# Side-chain swaps in a nanobody against a Streptosporangiaceae transcriptional regulator

Target, a transcriptional regulator from Streptosporangiaceae (possibly one domain of it): MAPTIRLRDGVPERLKKLFDCSTDMALAETIGIDQSQWSRVARGVSAPGPAFQAQLLLAVEGKDLDFYTLFEVVKGETERRSA

Starting nanobody, numbered sequentially along the chain: EVQLVESGGGLVQAGGSLGLSCSASGLSIPSGWFGWYRQAPGKQREFVARIFINGITSYADTVKGRFTISRDNAKNTVYLQMNSLKPEDTAVYYCSSYEKGGQSYWGQGTLVTVSS

Backbone model:
């Protein structure tokens, strides 16, 4: 299993406060992310793909958030990479 | 066809003010947000300001308190009011629009030169 990325716990709540949104639906609409994709990623059912990551990082420019405050690396099965 | 056209660039003395406009045409669907970026010669393009559909704004630390982004939805226009300008604000300023799902649009830029 390759390492992957997930959204950190608590980030949806932090972002709703920062963007003055009362629901995940309103937040997703405000930051320009598909609502069903937001739901799956926020619940941990799906990994955030490159487009999701890019869109969210762009949305938080100027708000003192960066990759590591939003996301974490999840180490899957640790395998030595053969050269 | 979406087009973003910046205007208002020019030469201004340090300490002065300048207002930029960005007219959007061909937008048949709402954009989630609009933004301003700038690129000085020999530097990477950098974020300046953004305004979201609900009116929330964000600014780069280097312009906070001096620049104000706003929008007029009836005119399909986004503005950047720049006050207390410094020579390091000299750059080509680009308007951008980001659509839900990752589609982005960019203007061709307007040059702002701040003389000391």
């Amino acid at each position: 299993m390759a390492p992957t990325i997930r959204l950190r716990d608590g980030v949806p709540e932090r972002l709703k406060k920062l963007f003055d949104c009362s629901t995940d639906m309103a937040l997703a609409e405000t930051i320009g992310i598909d609502q069903s994709q937001w739901s799956r990623v926020a619940r941990g059912v799906s990994a955030p793909g490159p487009a999701f990551q890019a869109q969210l990082l762009l949305a938080v420019e100027g708000k003192d958030l960066d990759f590591y405050t939003l996301f974490e690396v999840v180490k899957g099965e640790t395998e030595r990479r053969s050269a | 066809e979406v087009q973003l056209v910046e205007s208002g660039g020019g030469l201004v003395q340090a300490g002065g003010s300048l207002g930029l406009s960005c007219s959007a045409s061909g937008l048949s669907i709402p954009s989630g947000w609009f933004g301003w970026y700038r690129q000085a010669p020999g530097k990477q393009r950098e974020f300046v300001a953004r305004i979201f559909i609900n009116g929330i704004t964000s600014y780069a630390d280097t312009v906070k308190g001096r620049f104000t982004i706003s929008r007029d939805n009836a005119k399909n226009t986004v503005y950047l009011q720049m006050n207390s300008l410094k020579p390091e604000d000299t750059a080509v300023y680009y308007c951008s629009s980001y659509e839900k799902g990752g589609q982005s649009y960019w203007g061709q830029g307007t040059l702002v030169t701040v003389s000391s």

Every structure and binding effect here is a computer prediction, presumably a sensible guess but never a measurement.

## R50L + I56F + E99G + G102L

In the nanobody's CDR2, R50 forms a salt bridge with target E61 and hydrogen-bonds to the L58 backbone, while I56 rests against target F19 and D20. In CDR3, E99 has no stable partner and G102 grazes target Q55. Do these four swaps leave predicted binding intact?

No, they impair it severely, and no reliable pose emerges. Leucine cannot make either of arginine's polar bonds, which is a plausible cause, but the round isolates none of the swaps. The starting design remains the incumbent.

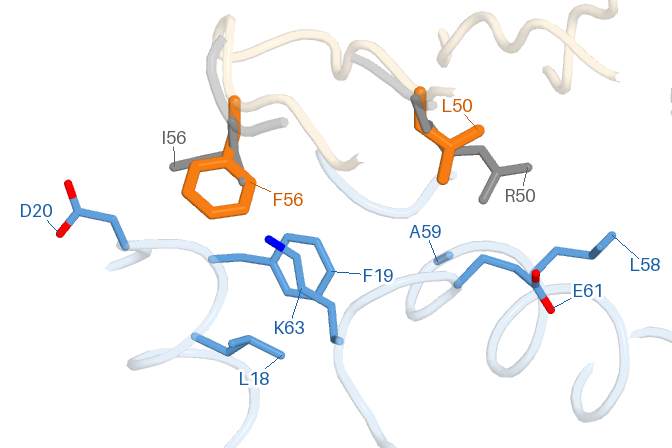
I56F and R50L near target F19, D20, L58 and E61, with old side chains gray, new ones orange and target residues blue. Each close-up shows one of several predicted models, with close polar atoms joined by dashes; only those that persist from model to model count as bonds in the text.

## F52Y

The nanobody's F52, in CDR2, sits against target F19, T30 and A59. What does F52Y do to predicted binding?

It weakens it sharply, leaving no trustworthy pose, and is dropped. Tyrosine adds only a hydroxyl, so this largely nonpolar patch probably lacks either room or a hydrogen-bond partner for it.

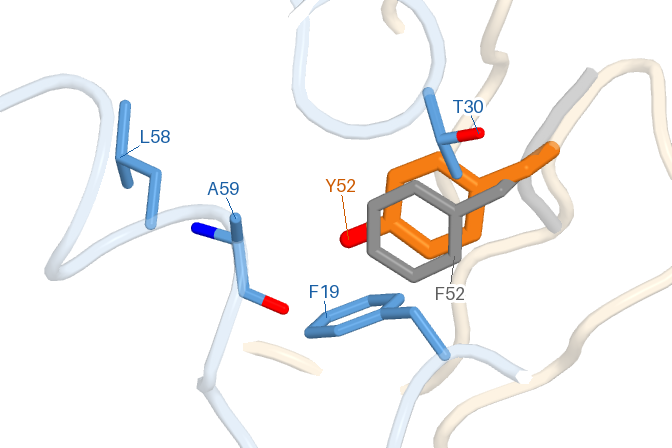
F52Y, overlaid on the earlier pose, with target F19, T30, L58 and A59.

## I56V + S58N + K100Y + S104M

In CDR2, I56 touches target F19 and D20, and S58 touches target K63. In CDR3, K100 lies against target G32, while S104 has no lasting contact. Would ordering this variant be expected to give me a better binder?

Yes, a better one by prediction, and it becomes the incumbent with all four swaps. N58 hydrogen-bonds to target K63 and the backbones of A59 and E61. Y100 covers target G32 and D34, hydrogen-bonding to the latter. V56 keeps target F19, M104 brushes target L58, and the unchanged F52 gains target I31. Asparagine's amide, which both donates and accepts hydrogen bonds, looks well suited here, though the credit cannot be divided.

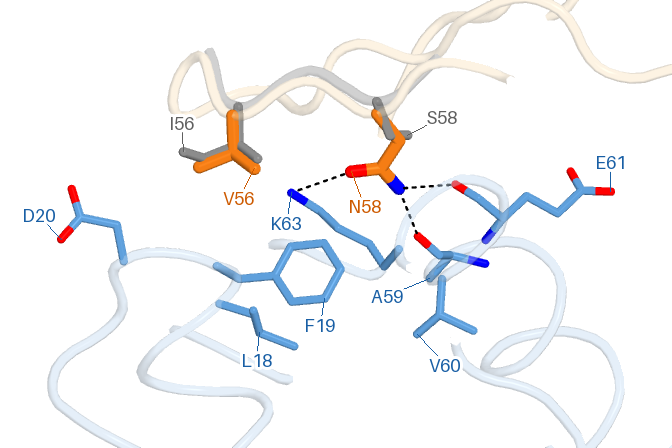
S58N and I56V with target F19, D20, A59, E61 and K63.

## R50Y

R50 still links CDR2 to target E61 and the L58 backbone. True or false: compared with the incumbent, R50Y changes predicted binding very little.

False; it deteriorates, and R50 stays. Y50 only skims target L58, A59 and E61. Although the nanobody's W33 picks up target A59, F52 loses target I31 and N58 loses its bond to the A59 backbone. A rigid, neutral ring seems a poor substitute for a flexible cation beside glutamate.

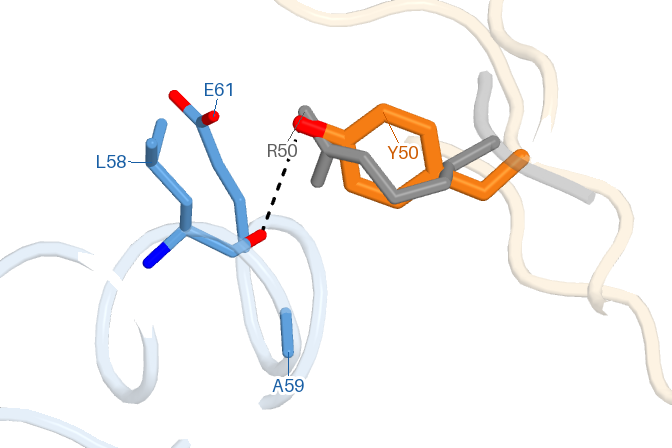
R50Y with target L58, A59 and E61.

## G102S

G102, in CDR3, makes only glancing contact with target Q55. Does G102S leave predicted binding intact?

Yes, and it improves it, so the swap joins the incumbent. S102 has no consistent target contact, but the nanobody's I53 gains target E29 and Y100 gains target I33. Serine may steady the loop by restricting its backbone; its own contacts do not explain the gain.

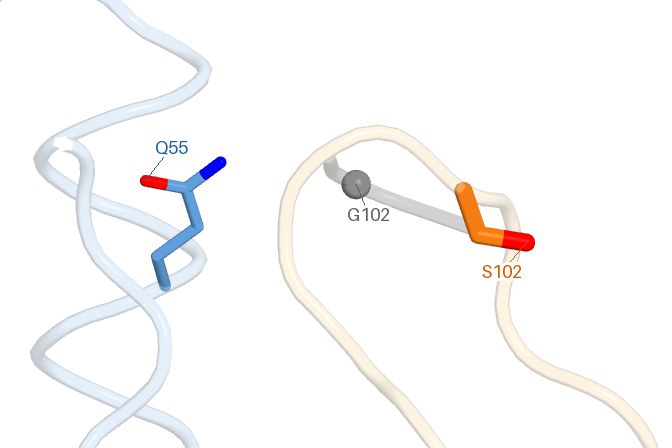
G102S with target Q55.

## R50K

The nanobody's R50 pairs with the charge of target E61 and donates a hydrogen bond to the L58 backbone. What does R50K do to predicted binding?

It strengthens it, and K50 is carried forward. Lysine keeps both interactions, and framework Y37 now also leans on target E61. Together with R50Y, this suggests that the site needs a positive charge, and that lysine's smaller tip fits more comfortably than arginine's broad one.

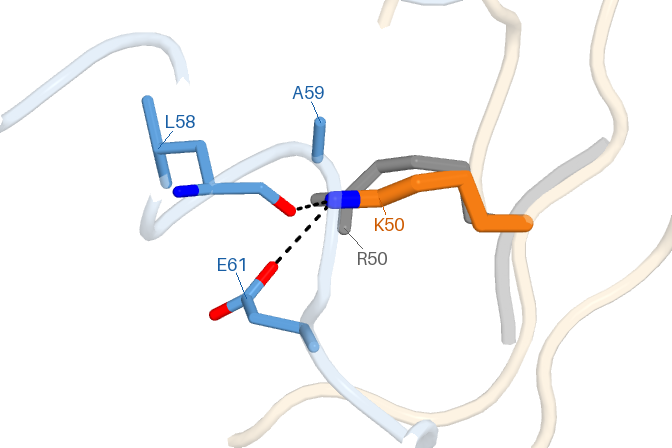
R50K with target L58, A59 and E61.

## F52W

The ring of F52 in CDR2 now contacts target F19, T30, I31 and A59. Would ordering F52W be expected to give me a better binder?

No, the prediction is a much worse one, with no dependable pose. F52 stays. As with tyrosine, the likely trouble is extra bulk or a polar group in a snug, greasy site.

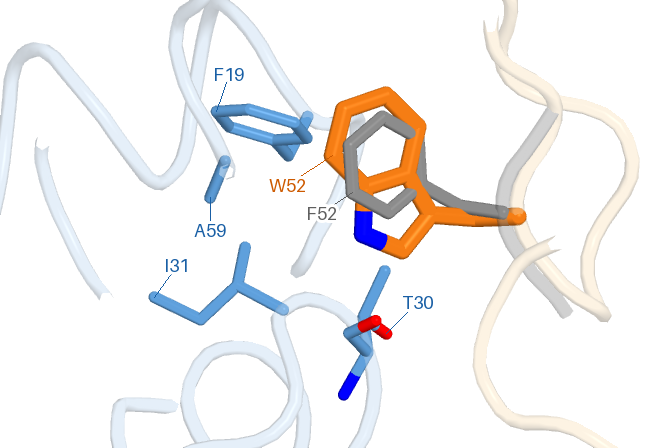
F52W, overlaid on the earlier pose, with target F19, T30, I31 and A59.

## Y100V

Y100, in CDR3, lies along the target loop of G32, I33 and D34. True or false: Y100V changes predicted binding very little.

True, and the incumbent keeps Y100. Valine touches the same three residues, so a modest nonpolar surface appears sufficient here, without a ring or hydroxyl.

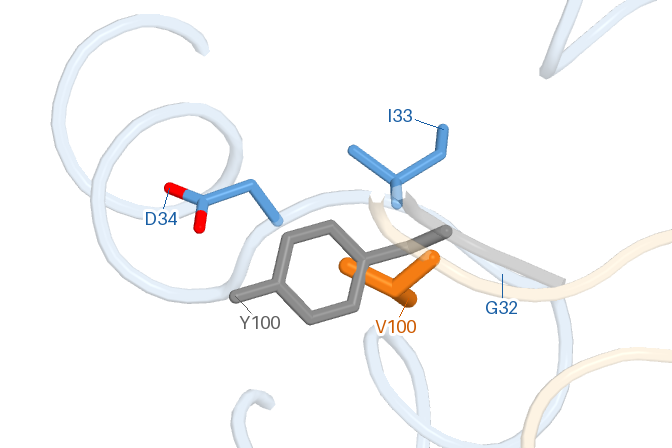
Y100V with target G32, I33 and D34.

## V56D

In the incumbent, CDR2's V56 rests on target F19 and D20. Does V56D leave predicted binding intact?

No, it impairs it badly, and the model finds no convincing pose. Aspartate would set a negative charge beside target D20 while removing nonpolar cover from F19, and both probably hurt. V56 is retained.

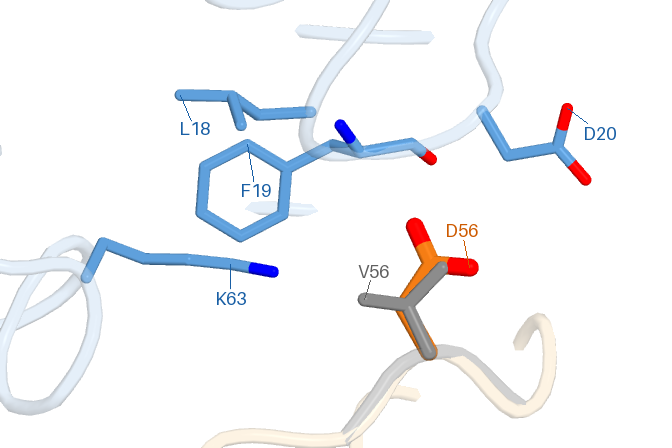
V56D, overlaid on the earlier pose, with target L18, F19, D20 and K63.

## G32A + F34M + I53P + N58S

In CDR1, the nanobody's own G32 grazes target residues E29 through G32, and F34 has no regular contact. In CDR2, I53 touches target E29 and T30, while N58 bonds to target K63 and the A59 and E61 backbones. What does this set do to predicted binding?

It weakens it greatly and is discarded. A32 and M34 make no stable contacts, and P53 only brushes target T30. S58 still bonds to target K63 and touches G62, but both backbone bonds disappear. The nanobody's W33 gains target I31, Q55 and L58, while F52 loses I31 and Y100 loses D34. The missing backbone bonds are a reasonable suspect, though any of the swaps could contribute.

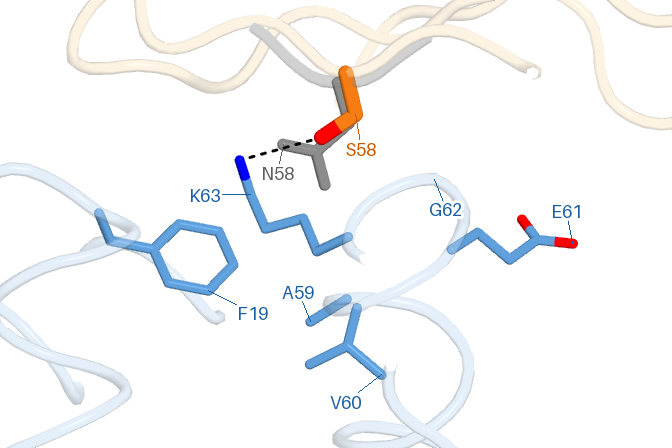
N58S with target A59, E61, G62 and K63.

## F52P

CDR2's F52 spans target F19, T30, I31 and A59. Would ordering F52P be expected to give me a better binder?

No, a far worse one in the model, which cannot place it with confidence. Proline's small ring probably leaves the patch uncovered and may also distort the CDR2 backbone. The incumbent stands.

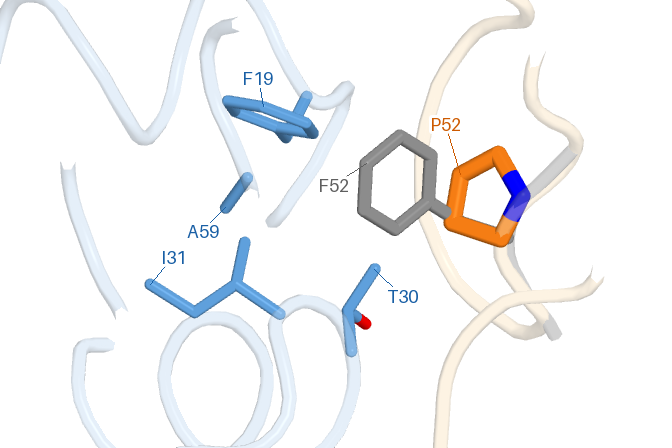
F52P, overlaid on the earlier pose, with target F19, T30, I31 and A59.

## F52L

The nanobody's F52 presents a flat, nonpolar face to target F19, T30, I31 and A59. True or false: F52L changes predicted binding very little.

False; it deteriorates, though less than with the earlier swaps here, and F52 stays. Leucine holds target F19 and T30 but misses I31 and A59. A new bond from Y100 to the target's Q35 backbone does not make up the loss. Leucine apparently has suitable chemistry but too little reach.

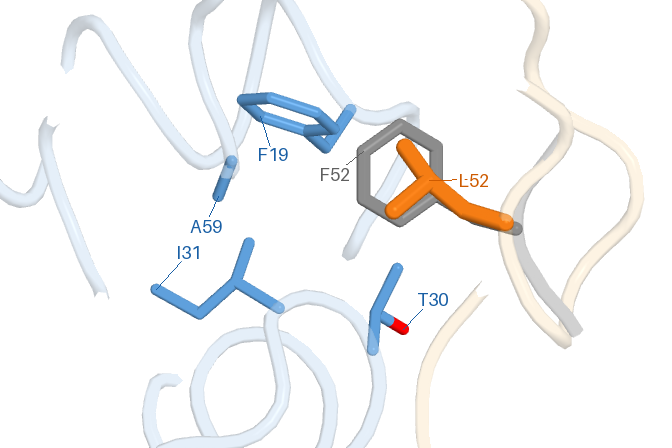
F52L with target F19, T30, I31 and A59.

## G32N

The nanobody's G32, in CDR1, lightly touches target E29, T30, I31 and G32. Does G32N leave predicted binding intact?

Yes, essentially untouched, and it is not adopted. N32 bonds to the target's E29 backbone and rests on target G32, whose backbone also gains a bond from the nanobody's Y98. Meanwhile, I53 loses target T30. The trade may simply be even, since new hydrogen bonds must replace those already made with water.

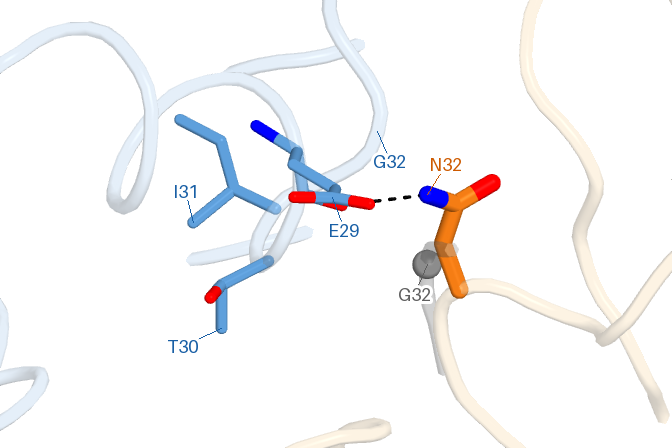
The nanobody's G32N with target E29, T30, I31 and G32.

## F52T

F52 bridges from CDR2 to three target helices, at F19, at T30 and I31, and at A59. What does F52T do to predicted binding?

It weakens it drastically, with no credible pose, and is set aside. Threonine is short and partly polar, so it probably cannot fill a site that even leucine covers incompletely.

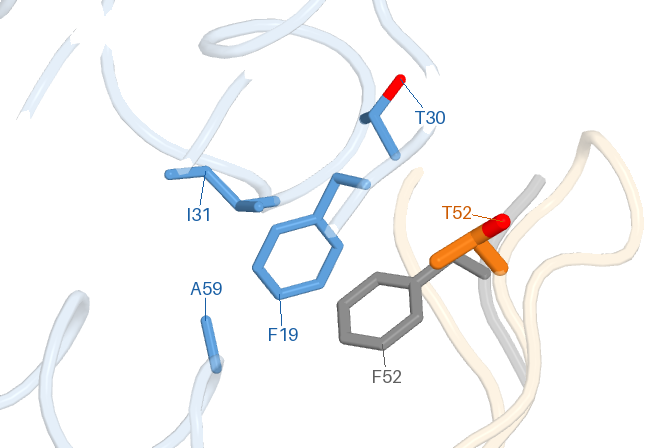
F52T, overlaid on the earlier pose, with target F19, T30, I31 and A59.

## N54Q

N54, in CDR2, hydrogen-bonds to the backbone of target F19. Would ordering N54Q be expected to give me a better binder?

No, a much worse one is predicted, so N54 stays. Glutamine gives up the F19 bond and instead touches and bonds to target T30, which the neighboring I53 loses. One extra methylene seems to carry the amide past its original partner.

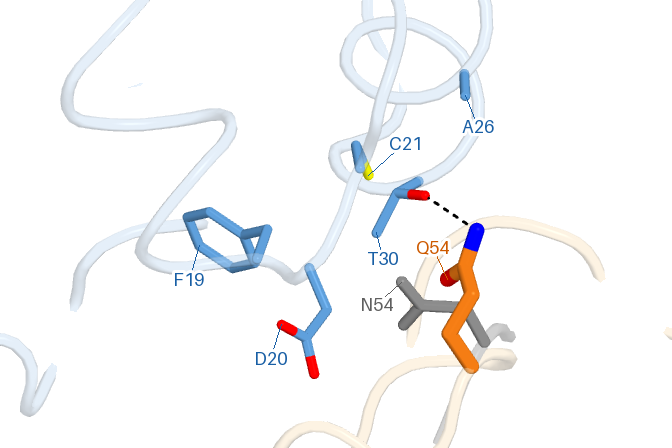
N54Q with target F19, D20, C21, A26 and T30.

## F34M + I53P + V56I + Y98L

CDR1's F34 has no steady partner. In CDR2, I53 touches target E29 and T30, and V56 touches target F19 and D20. CDR3's Y98 lies against target G32 and Q55, hydrogen-bonding to Q55. True or false: these swaps change predicted binding very little.

True, and the incumbent is kept. M34 remains without a contact, P53 holds target T30, and I56 matches valine's contacts. L98 only skims target I31, G32 and Q55. The nanobody's W33 gains target L58, and Y100 loses target D34. Because F34M and I53P are tolerated here, their earlier failure more likely involves G32A, N58S or that particular combination.

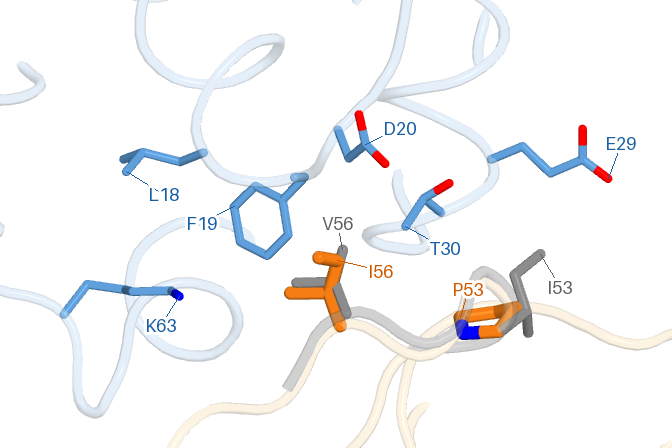
V56I and I53P with target F19, D20, E29 and T30.

## The final design and what the target favors

The best design carries R50K + I56V + S58N + K100Y + G102S + S104M. It is predicted to bind far better than the start, with a confidently modelled interface.

Final sequence: EVQLVESGGGLVQAGGSLGLSCSASGLSIPSGWFGWYRQAPGKQREFVAKIFINGVTNYADTVKGRFTISRDNAKNTVYLQMNSLKPEDTAVYYCSSYEYGSQMYWGQGTLVTVSS

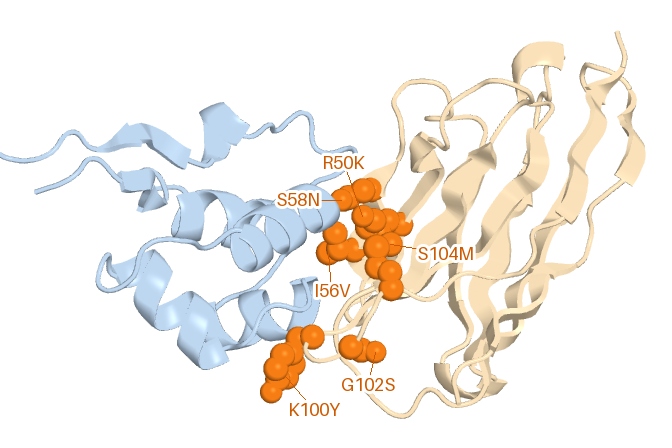
The whole final complex, with the target pale blue, the nanobody pale orange and side chains that differ from the start as orange spheres.

The predictions favor an interface carried mainly by CDR2. Nanobody position 52 wants phenylalanine against target F19, T30, I31 and A59. Position 50 wants a cation, preferably lysine, for target E61 and the L58 backbone, with framework Y37 and F47 also touching E61. Asparagine suits position 54, reaching the target's F19 backbone, and probably position 58, reaching target K63 and nearby backbone. Position 56 takes valine or isoleucine against target F19.

CDR3 appears more forgiving. Tyrosine or valine serves at position 100, and serine is favored over glycine at 102 despite having no steady contact.

The predictions argue against larger, smaller or more polar replacements at 52, losing the charge at 50, lengthening the amide side chain at 54, and placing an acid at 56 beside target D20.